The target is the tRNA-splicing endonuclease subunit Sen15 domain-containing protein from Kazachstania.

Target sequence: MSVDRDSIEWLVQTNLLHFQKWKNVEVQDRSLSWKDRKIKLLKGSPPQSSSEDNLDENGTIEEYILPVSLSQYNEQYLTLECLDEVYKQLCDPFTERLLLAIVNDDGTIVFYYIYKGIHGPGKV

Starting antibody Fv, with VH and VL each numbered sequentially: VH: QVQLVQSGAEVKKPGASVKVSCKASGYDLNFSVFHWVRQAPGQGLEWMGYIFYGIGWTNYHQNFKDRVTMTRDTSISTAYMELSRLRSDDTAVYYCARANILEPNQNGFDPWGQGTTVTVSS VL: DIVMSQSPSSLSASVGDRVTITCKSSQSLYNAAYNKNALAWYQQKPGKSPKLLIYWASSRASGVPDRFSGSGSGTDFTLTISSLQPEDFATYYCQQSAPGPTFGQGTKLEIK

Predicted complex (target, then binder):
């Protein structure tokens, strides 16, 4: 099937590749089942590194992106427990931040970096 | 127009806890991030942590993570910061400040609460 | 933590002067999601809470006069007041928001 139902992932991928000039932005194969929906991350390389501490094994800066719809955000779908499971199951072990991508009803996308905190390594 | 109104001044003894409230009025807070920033007398601004008001995510600065708890009560549009095991160098003005992740100015804090003076003395 | 260093710590100036305050970060503040630098400037008057002046390094907040401007990228940033007014005597702070916000130590601007 060439047209899928994960259109927010492709909207975010397209925006990052073409508007923000990221490289190698791909929807990851691994998923997390959460409250009858599946969560998949994107992973990609920003055009300029914000920190060398995020280097992968090849020295390339890569970031994880968590796409959500406006309705998922408003439904409180993304709880602290959900975020903990995303880091645990979908990210490399040393991941310190995610890029939250909120897809608005009109298709515009708002980005916000979220950093691992007390509900992560200090509390679990 | 968003306004943040904080609870009144507190005087505490070392070892006690303080809970400062930050009541927001006049708007939908679902996309607000409340930051807590303190300022010791004659000193600069020190970031303590934040809470996503709509979904309850928190992140605490390393210096405070074992003593601070940030919460919110959505029924009364109020965010809270509680600091435990107080010591004299916790004497400061404590501010709440808002960022809105849907606005162009999301990387800045606007508005700020009026501040809450907490004095810790034996 | 990203360390933010402001210069000068204080300065005296007269009404009408052009004033420049610098802020240097220990790491780049580039935000790749927005292709902008995650730096803000605040004004704080005695006994008052801070007021946002500049966001994304160079964008003026609503209601901030045109005489305030921000510039810079990467690690080096500047706040400029082009023609100082009496109400501009205050302490100014830069703030980064890349990983967990941190503030510069402040620059106190006093009347000469």
């Amino acid at each position: 099937m060439s047209v899928d139902r994960d259109s927010i992932e492709w909207l975010v991928q397209t925006n990052l590749l073409h508007f923000q000039k990221w490289k190698n932005v791909e929807v990851q194969d691994r998923s997390l089942s959460w409250k009858d929906r599946k969560i998949k991350l994107l992973k990609g390389s920003p055009p300029q590194s914000s920190s060398e501490d995020n280097l992968d094994e090849n020295g390339t800066i890569e970031e994880y992106i968590l796409p959500v719809s406006l309705s998922q955000y408003n439904e409180q779908y993304l709880t602290l427990e959900c975020l903990d499971e995303v880091y645990k199951q979908l990210c490399d072990p040393f991941t310190e931040r995610l890029l939250l991508a909120i897809v608005n009803d009109d298709g515009t996308i708002v980005f916000y970096y979220i950093y691992k905190g007390i509900h992560g390594p200090g509390k679990v | 127009q968003v306004q943040l109104v904080q609870s009144g001044a507190e005087v505490k003894k070392p070892g006690a806890s303080v809970k400062v409230s930050c009541k927001a009025s006049g708007y939908d807070l679902n996309f607000s991030v409340f930051h807590w920033v303190r300022q010791a007398p004659g000193q600069g601004l020190e970031w303590m942590g934040y809470i996503f008001y709509g979904i309850g995510w928190t992140n605490y600065h390393q210096n405070f993570k074992d003593r601070v708890t940030m919460t919110r009560d959505t029924s009364i549009s109020t965010a809270y910061m509680e600091l435990s095991r107080l010591r004299s160098d916790d004497t400061a003005v404590y501010y709440c400040a808002r960022a809105n992740i849907l606005e162009p100015n999301q990387n800045g804090f606007d508005p700020w609460g009026q501040g809450t003076t907490v004095t810790v003395s034996s | 933590d990203i360390v933010m260093s402001q210069s000068p710590s204080s300065l005296s100036a007269s009404v009408g002067d052009r004033v420049t305050i610098t802020c240097k970060s220990s790491q780049s503040l580039y935000n790749a999601a927005y292709n902008k630098n995650a730096l803000a400037w605040y004004q704080q008057k005695p006994g008052k809470s801070p007021k946002l002046l500049i966001y994304w390094a160079s964008s003026r907040a609503s209601g901030v006069p045109d005489r305030f401007s921000g510039s810079g990228s990467g690690t080096d940033f500047t706040l400029t007041i082009s023609s100082l007014q009496p109400e501009d005597f205050a302490t100014y702070y830069c703030q980064q928001s890349a990983p967990g916000p941190t503030f510069g130590q402040g620059t106190k601007l006093e009347i000469k």

All structures, and all effects on binding, are computed rather than measured.

## VL Y34N and P99R

VL Y34N with P99R is a predicted gain for binding. VL Asn34 gives up tyrosine's packing against target Phe111 but keeps the hydrogen bond to its backbone. VL Arg99 preserves the contact with target Tyr115, adds a backbone hydrogen bond there and forms a salt bridge with Glu96, which may outweigh its proximity to the target's positive Arg97. The mutant becomes the incumbent, the design on which further replacements are made.

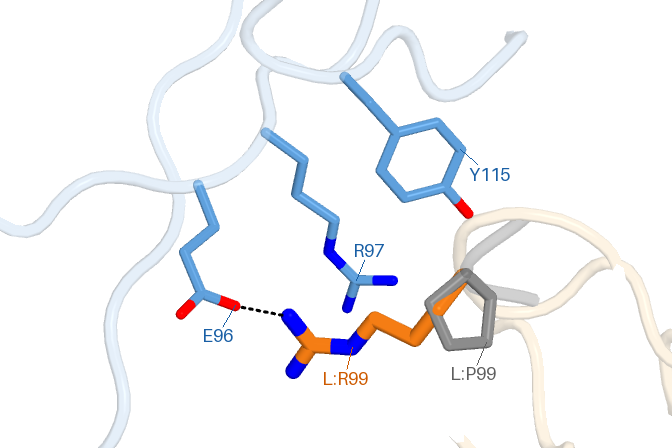
VL P99R, with the old side chain gray, the new one orange, and target Glu96, Arg97 and Tyr115 blue. Only one of the repeated predictions is pictured each time, with dashes for its possible hydrogen bonds; the discussion ignores those that don't recur across predictions.

## VH Q106P and VL A98V

Together, VH Q106P and VL A98V compromise predicted affinity. VH Pro106 still lies against target Tyr112, and VL Val98 retains the backbone hydrogen bonds to target Arg97 and Tyr115. These contacts do not explain the loss, though proline and branched valine could both constrain their loops. Neither is kept.

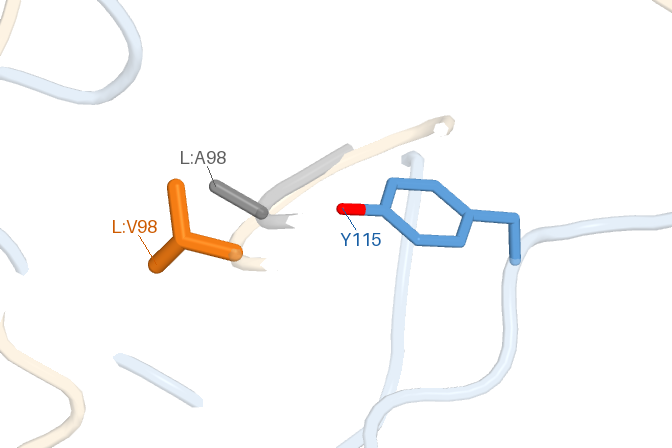
VL A98V beside target Tyr115.

## VH I55M

With VH I55M, the modelled interface is likely far better than the incumbent's. Isoleucine meets only target Tyr73, whereas methionine also reaches Gln76 and Leu78. Nearby, VH Asn30 gains a hydrogen bond to target Gln76, and VH Trp57 trades target Thr79 for Tyr73. The longer, flexible side chain appears to fit this surface better in this setting, and it is carried forward.

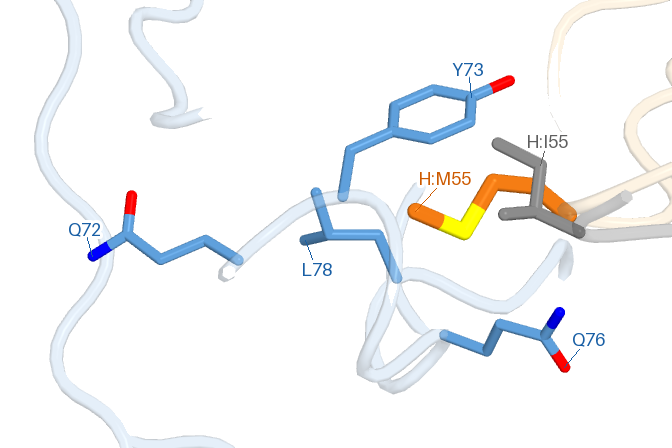
VH I55M among target Gln72, Tyr73, Gln76 and Leu78.

## VH D28N and N59T, VL N31Q and G100L

Combining VH D28N and N59T with VL N31Q and G100L is a computed gain for binding. VH Thr59 adds a hydrogen bond to the backbone of target Tyr115 and a contact with Gly117. VL Leu100 and Gln31 rest against target Tyr115 and Tyr113 respectively, which their predecessors only grazed. VH Asn28 makes no lasting contact. Closer packing around the two tyrosines plausibly helps, although no replacement is tested alone. All four enter the incumbent.

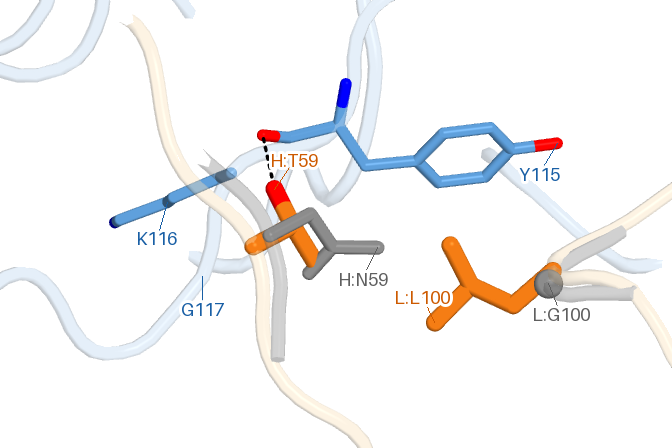
VH N59T and VL G100L around target Tyr115, Lys116 and Gly117.

## VH Y50N, F52M and T59V, VL A33R

The mutant carrying VH Y50N, F52M and T59V with VL A33R severely compromises predicted affinity. VH Asn50 and Val59 both lose hydrogen bonds to the backbone of target Tyr115, and VH Met52 fails to reproduce phenylalanine's packing against target Tyr112 and Ile114. VL Arg33 leaves target Phe111 for Trp22 and Tyr113, and the binding pose shifts. Several anchors seem to fail at once, and the incumbent stands.

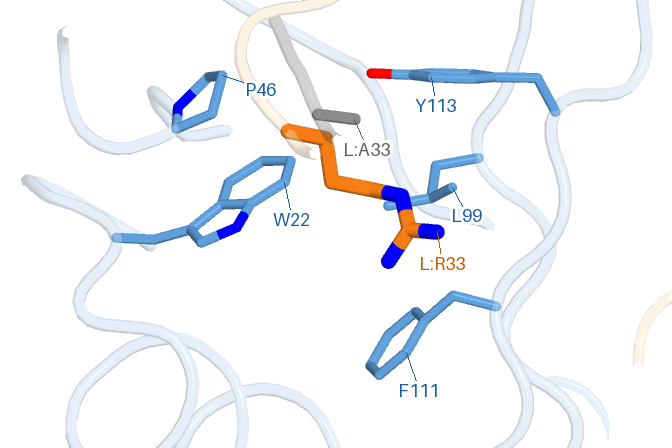
VL A33R near target Trp22, Leu99, Phe111 and Tyr113, with the old binder superimposed on the new pose.

## VL A98V and L100Y

VL A98V with L100Y gives a modelled interface likely worse than the incumbent's. VL Tyr100 meets target Tyr115 as leucine does, but VL Val98 loses the backbone hydrogen bond to that residue, keeping only the one to target Arg97. Two enlarged side chains may crowd this short stretch of loop. The pair is dropped.

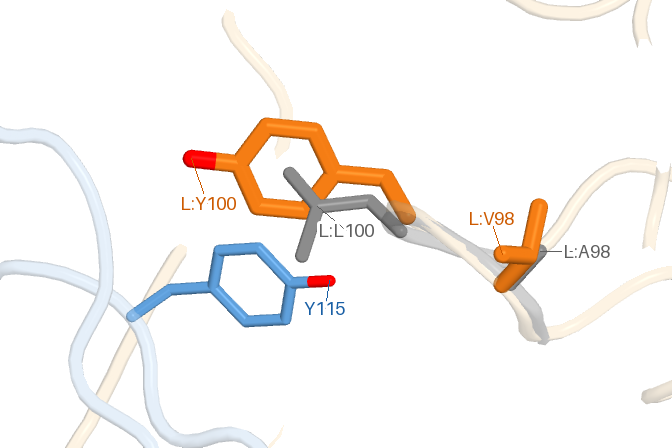
VL A98V and L100Y beside target Tyr115.

## VH F31W and Y50W

VH F31W with Y50W is a large predicted loss for binding. VH Trp31 keeps target Leu70 but exchanges Tyr73 and Asn74 for Ile102. VH Trp50 leans on target Tyr112 and, lacking tyrosine's hydroxyl, forfeits the hydrogen bond to the Tyr115 backbone. Extra aromatic surface may be a poor substitute for that directional bond. The incumbent is unchanged.

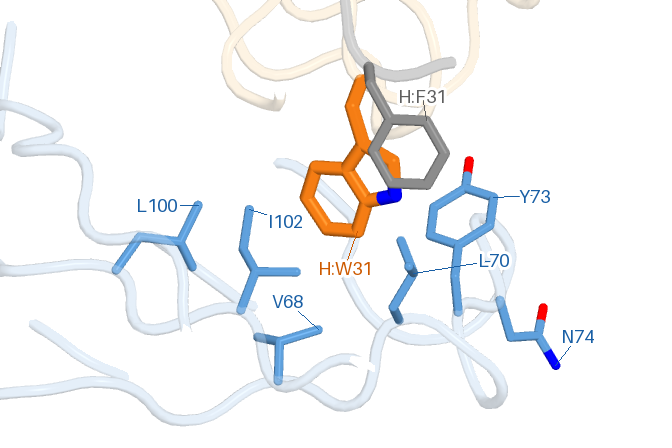
VH F31W among target Leu70, Tyr73, Asn74 and Ile102.

## VH H35L and VL A33F

VH H35L with VL A33F sharply lowers computed affinity. VH Leu35 loses histidine's faint contact with target Tyr112, while VL Phe33 holds target Phe111 but moves from Leu99 to Tyr113. The damage may be indirect: VH Tyr50 no longer bonds to the backbone of target Tyr115, and VH Thr59 stops packing against that residue. Both replacements are discarded.

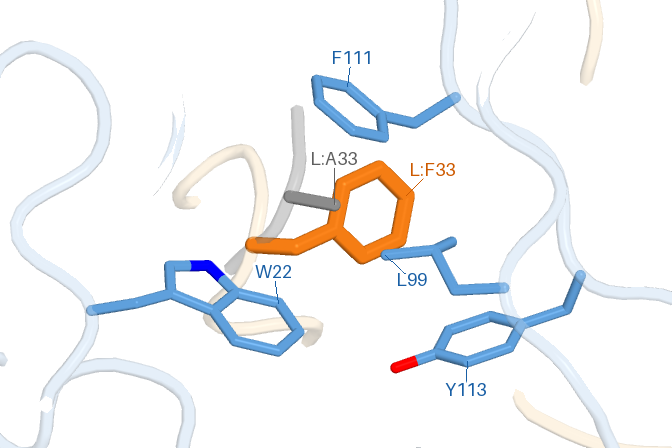
VL A33F among target Trp22, Leu99, Phe111 and Tyr113.

## VH M55I and VL R99F

With VH M55I and VL R99F, the modelled interface is likely on a par with the incumbent's. VH Ile55 trades target Gln76 for Thr79 and Leu83, and neighboring VH Trp57 rearranges its contacts. VL Arg99, which in the incumbent bonds to target Ser51 and pairs with Asp53, gives way to a ring that only brushes Arg97 and Tyr115. Relief of repulsion from target Arg97 might offset the losses, but the effects cannot be separated. The incumbent stays.

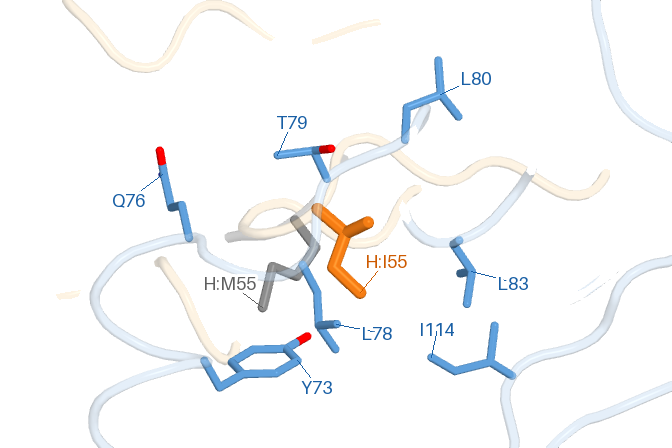
VH M55I among target Tyr73, Gln76, Leu78, Thr79 and Leu83.

## VH F31Y and I101Y

VH F31Y with I101Y is an expected loss for binding. Both tyrosines keep the existing packing partners and add a hydrogen bond, VH Tyr31 to target Asn74 and VH Tyr101 to target Tyr73, while VH Asn30 loses its bond to target Gln76. Burying a hydroxyl costs it its water, and the new bonds may not repay that cost. Neither tyrosine is retained.

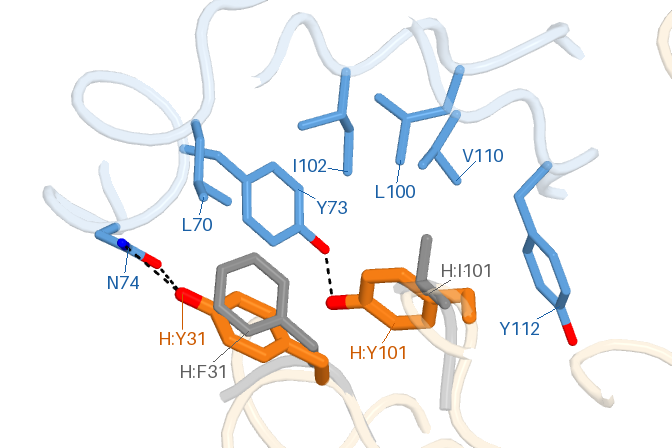
VH I101Y and F31Y near target Leu70, Tyr73, Asn74, Ile102 and Tyr112.

## VH M55I and VL R99Y

VH M55I with VL R99Y leaves predicted affinity about the same. VH Ile55 again reaches target Thr79 and Leu83, and VH Trp57 loses its bond to the backbone of target Leu78. VL Tyr99 merely skims target Arg97 and Tyr115, shedding both arginine's salt bridge and its like-charge contact. The hydroxyl appears to offer nothing over phenylalanine, and the incumbent remains.

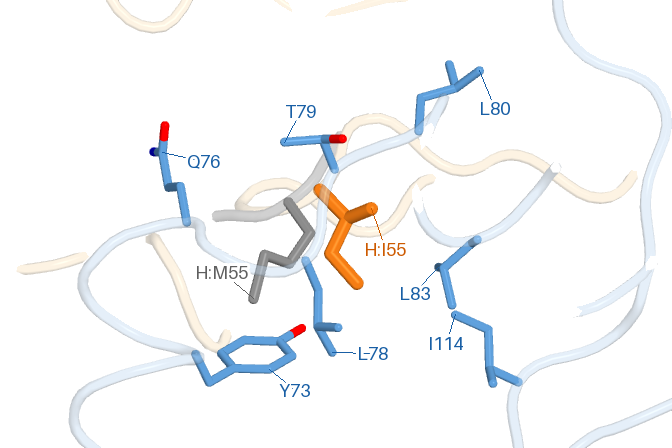
VH M55I beside target Tyr73, Leu78, Thr79 and Leu83.

## VH Y50F and L102V, VL A98R and L100W

VH Y50F and L102V with VL A98R and L100W yield a modelled interface likely far worse than the incumbent's. VH Val102 still meets target Val110, and VL Trp100 target Tyr115. However, the pose shifts, VH Phe50 and Thr59 both lack the bond to the target's Tyr115 backbone, and VL Arg98 approaches target Arg97. Lost hydrogen bonds and charge repulsion are both plausible causes. The mutant is set aside.

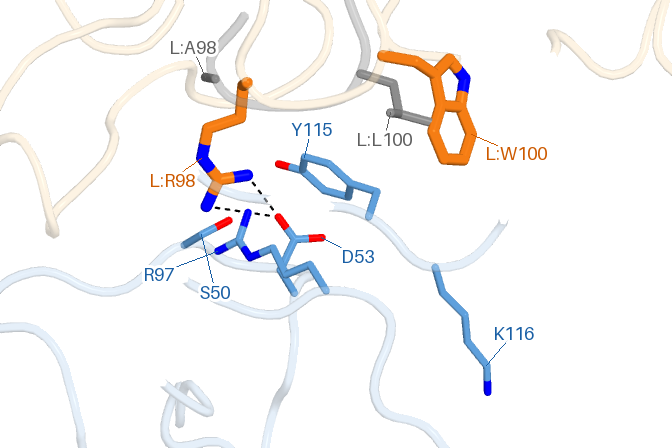
VL A98R and L100W near target Asp53, Arg97 and Tyr115.

## VL Y30A and A33D

VL Y30A with A33D is a computed loss for binding. VL position 30 makes only glancing contact before and after. VL Asp33 gains a backbone hydrogen bond to target Trp22 but leaves Phe111, lying against Leu99 and Tyr113. Such nonpolar surroundings probably suit a carboxylate poorly. Neither replacement is kept.

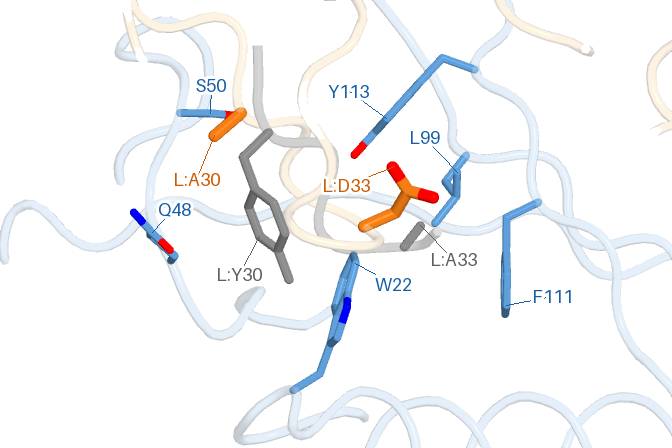
VL A33D and Y30A near target Trp22, Gln48, Ser50, Leu99, Phe111 and Tyr113.

## VH N30D and M55V, VL A32V and A98R

Combining VH N30D and M55V with VL A32V and A98R compromises predicted affinity. VH Asp30 and Val55 both lose target Gln76, and VL Val32 slips from target Pro47 to Pro46. VL Arg98 again brings positive charge near target Arg97 and loses the backbone bond to it. A new salt bridge between VH Arg72 and target Glu75 apparently fails to compensate, and the incumbent holds.

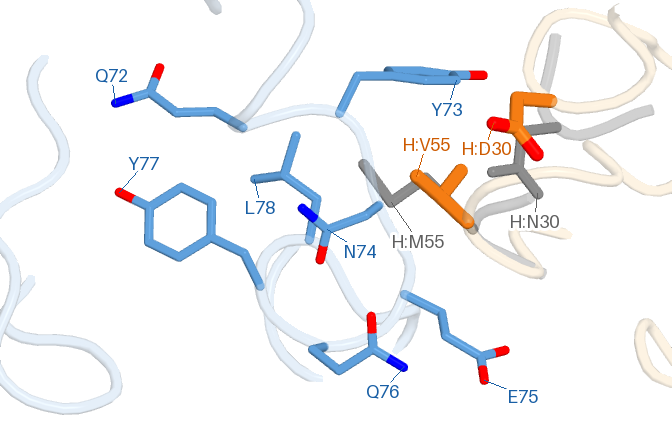
VH M55V and N30D beside target Tyr73, Asn74, Glu75, Gln76 and Leu78.

## VH G54N and VL N35Q

For VH G54N with VL N35Q, the modelled interface is likely about equal to the incumbent's. VH Asn54 forms hydrogen bonds to target Gln76 and the Tyr73 backbone, and VL Gln35 forms one to target Gln20. VH Asn30 meanwhile releases target Gln76. The new bonds may largely replace existing ones, including those to water. The mutant is not adopted.

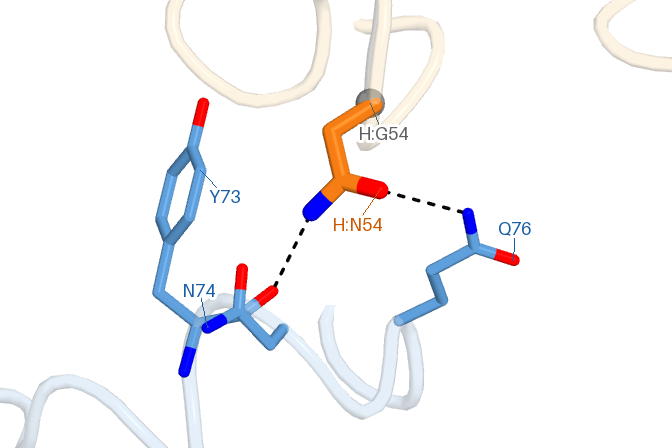
VH G54N beside target Tyr73, Asn74 and Gln76.

## VH I101Y, VL A32T, N35E and L100Y

VH I101Y with VL A32T, N35E and L100Y is a large predicted loss for binding. In the incumbent, VH Ile101 sits among target Tyr73, Ile102 and Tyr112, while VL Ala32 and Leu100 meet target Pro47 and Tyr115 respectively. The mutant cannot be placed reliably on the target, so contacts offer no explanation. It is discarded.

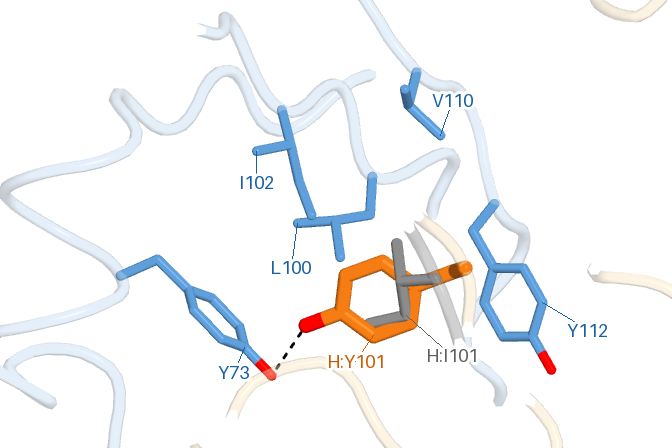
VH I101Y with target Tyr73, Leu100, Ile102, Val110 and Tyr112.

## VH F31W

VH F31W alone spares predicted affinity. The indole keeps target Leu70 and Tyr73, gives up Asn74 and reaches Val68 and Ile102, while VH Asn30 and Met55 lose target Gln76. This apparently even trade suggests that the earlier double-tryptophan mutant suffers from VH Y50W, alone or in combination. The incumbent is retained.

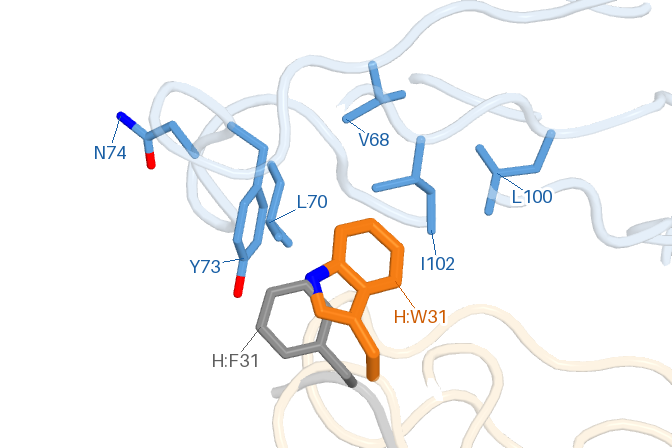
VH F31W among target Val68, Leu70, Tyr73, Asn74 and Ile102.

## The resulting design

The best design carries VH D28N, I55M and N59T with VL N31Q, Y34N, P99R and G100L. Its interface is modelled with confidence, and its predicted binding is far better than that of the starting Fv.

Final sequences: VH: QVQLVQSGAEVKKPGASVKVSCKASGYNLNFSVFHWVRQAPGQGLEWMGYIFYGMGWTTYHQNFKDRVTMTRDTSISTAYMELSRLRSDDTAVYYCARANILEPNQNGFDPWGQGTTVTVSS VL: DIVMSQSPSSLSASVGDRVTITCKSSQSLYQAANNKNALAWYQQKPGKSPKLLIYWASSRASGVPDRFSGSGSGTDFTLTISSLQPEDFATYYCQQSARLPTFGQGTKLEIK

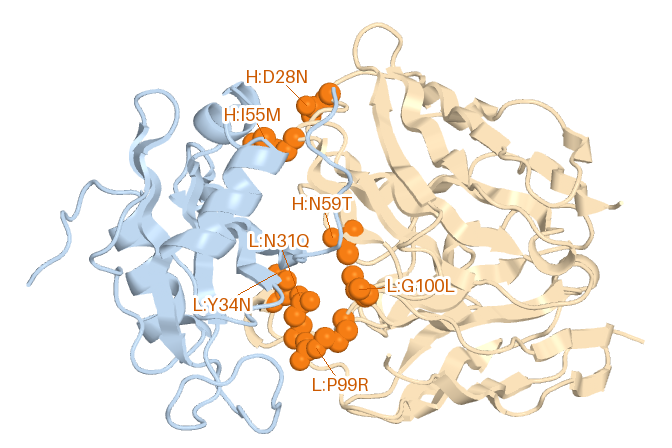
The whole complex, with the target pale blue, the binder pale orange and side chains that differ from the start as orange spheres.

## What the target wants

The predictions favor nonpolar side chains over the target surface formed by Leu70, Tyr73, Leu78, Ile102, Tyr112 and Ile114. VH Phe31, Phe52, Trp57 and Ile101 supply them, together with VH Met55, the only replacement to give a gain on its own. Isoleucine is nevertheless tolerated there alongside an aromatic VL residue 99, as is tryptophan at VH 31.

They also favor hydrogen bonds to the target's backbone: at Phe111 from VH Gln106 and VL Asn34, and at Tyr115 from VH Tyr50, VH Thr59 and VL Ala98, with VL Leu100 packed alongside. Every mutant seen to lose the VH Tyr50 bond fares far worse, although each carries several replacements.

Alanine appears preferable to bulky or charged residues at VL 33 and 98, and aliphatic side chains to aromatic ones at VH 101 and VL 100, again on the evidence of combined mutants. Extra polar contacts bring no assured benefit, so the predictions favor keeping the backbone bonds and close nonpolar fit over adding bulk or further hydrogen bonds.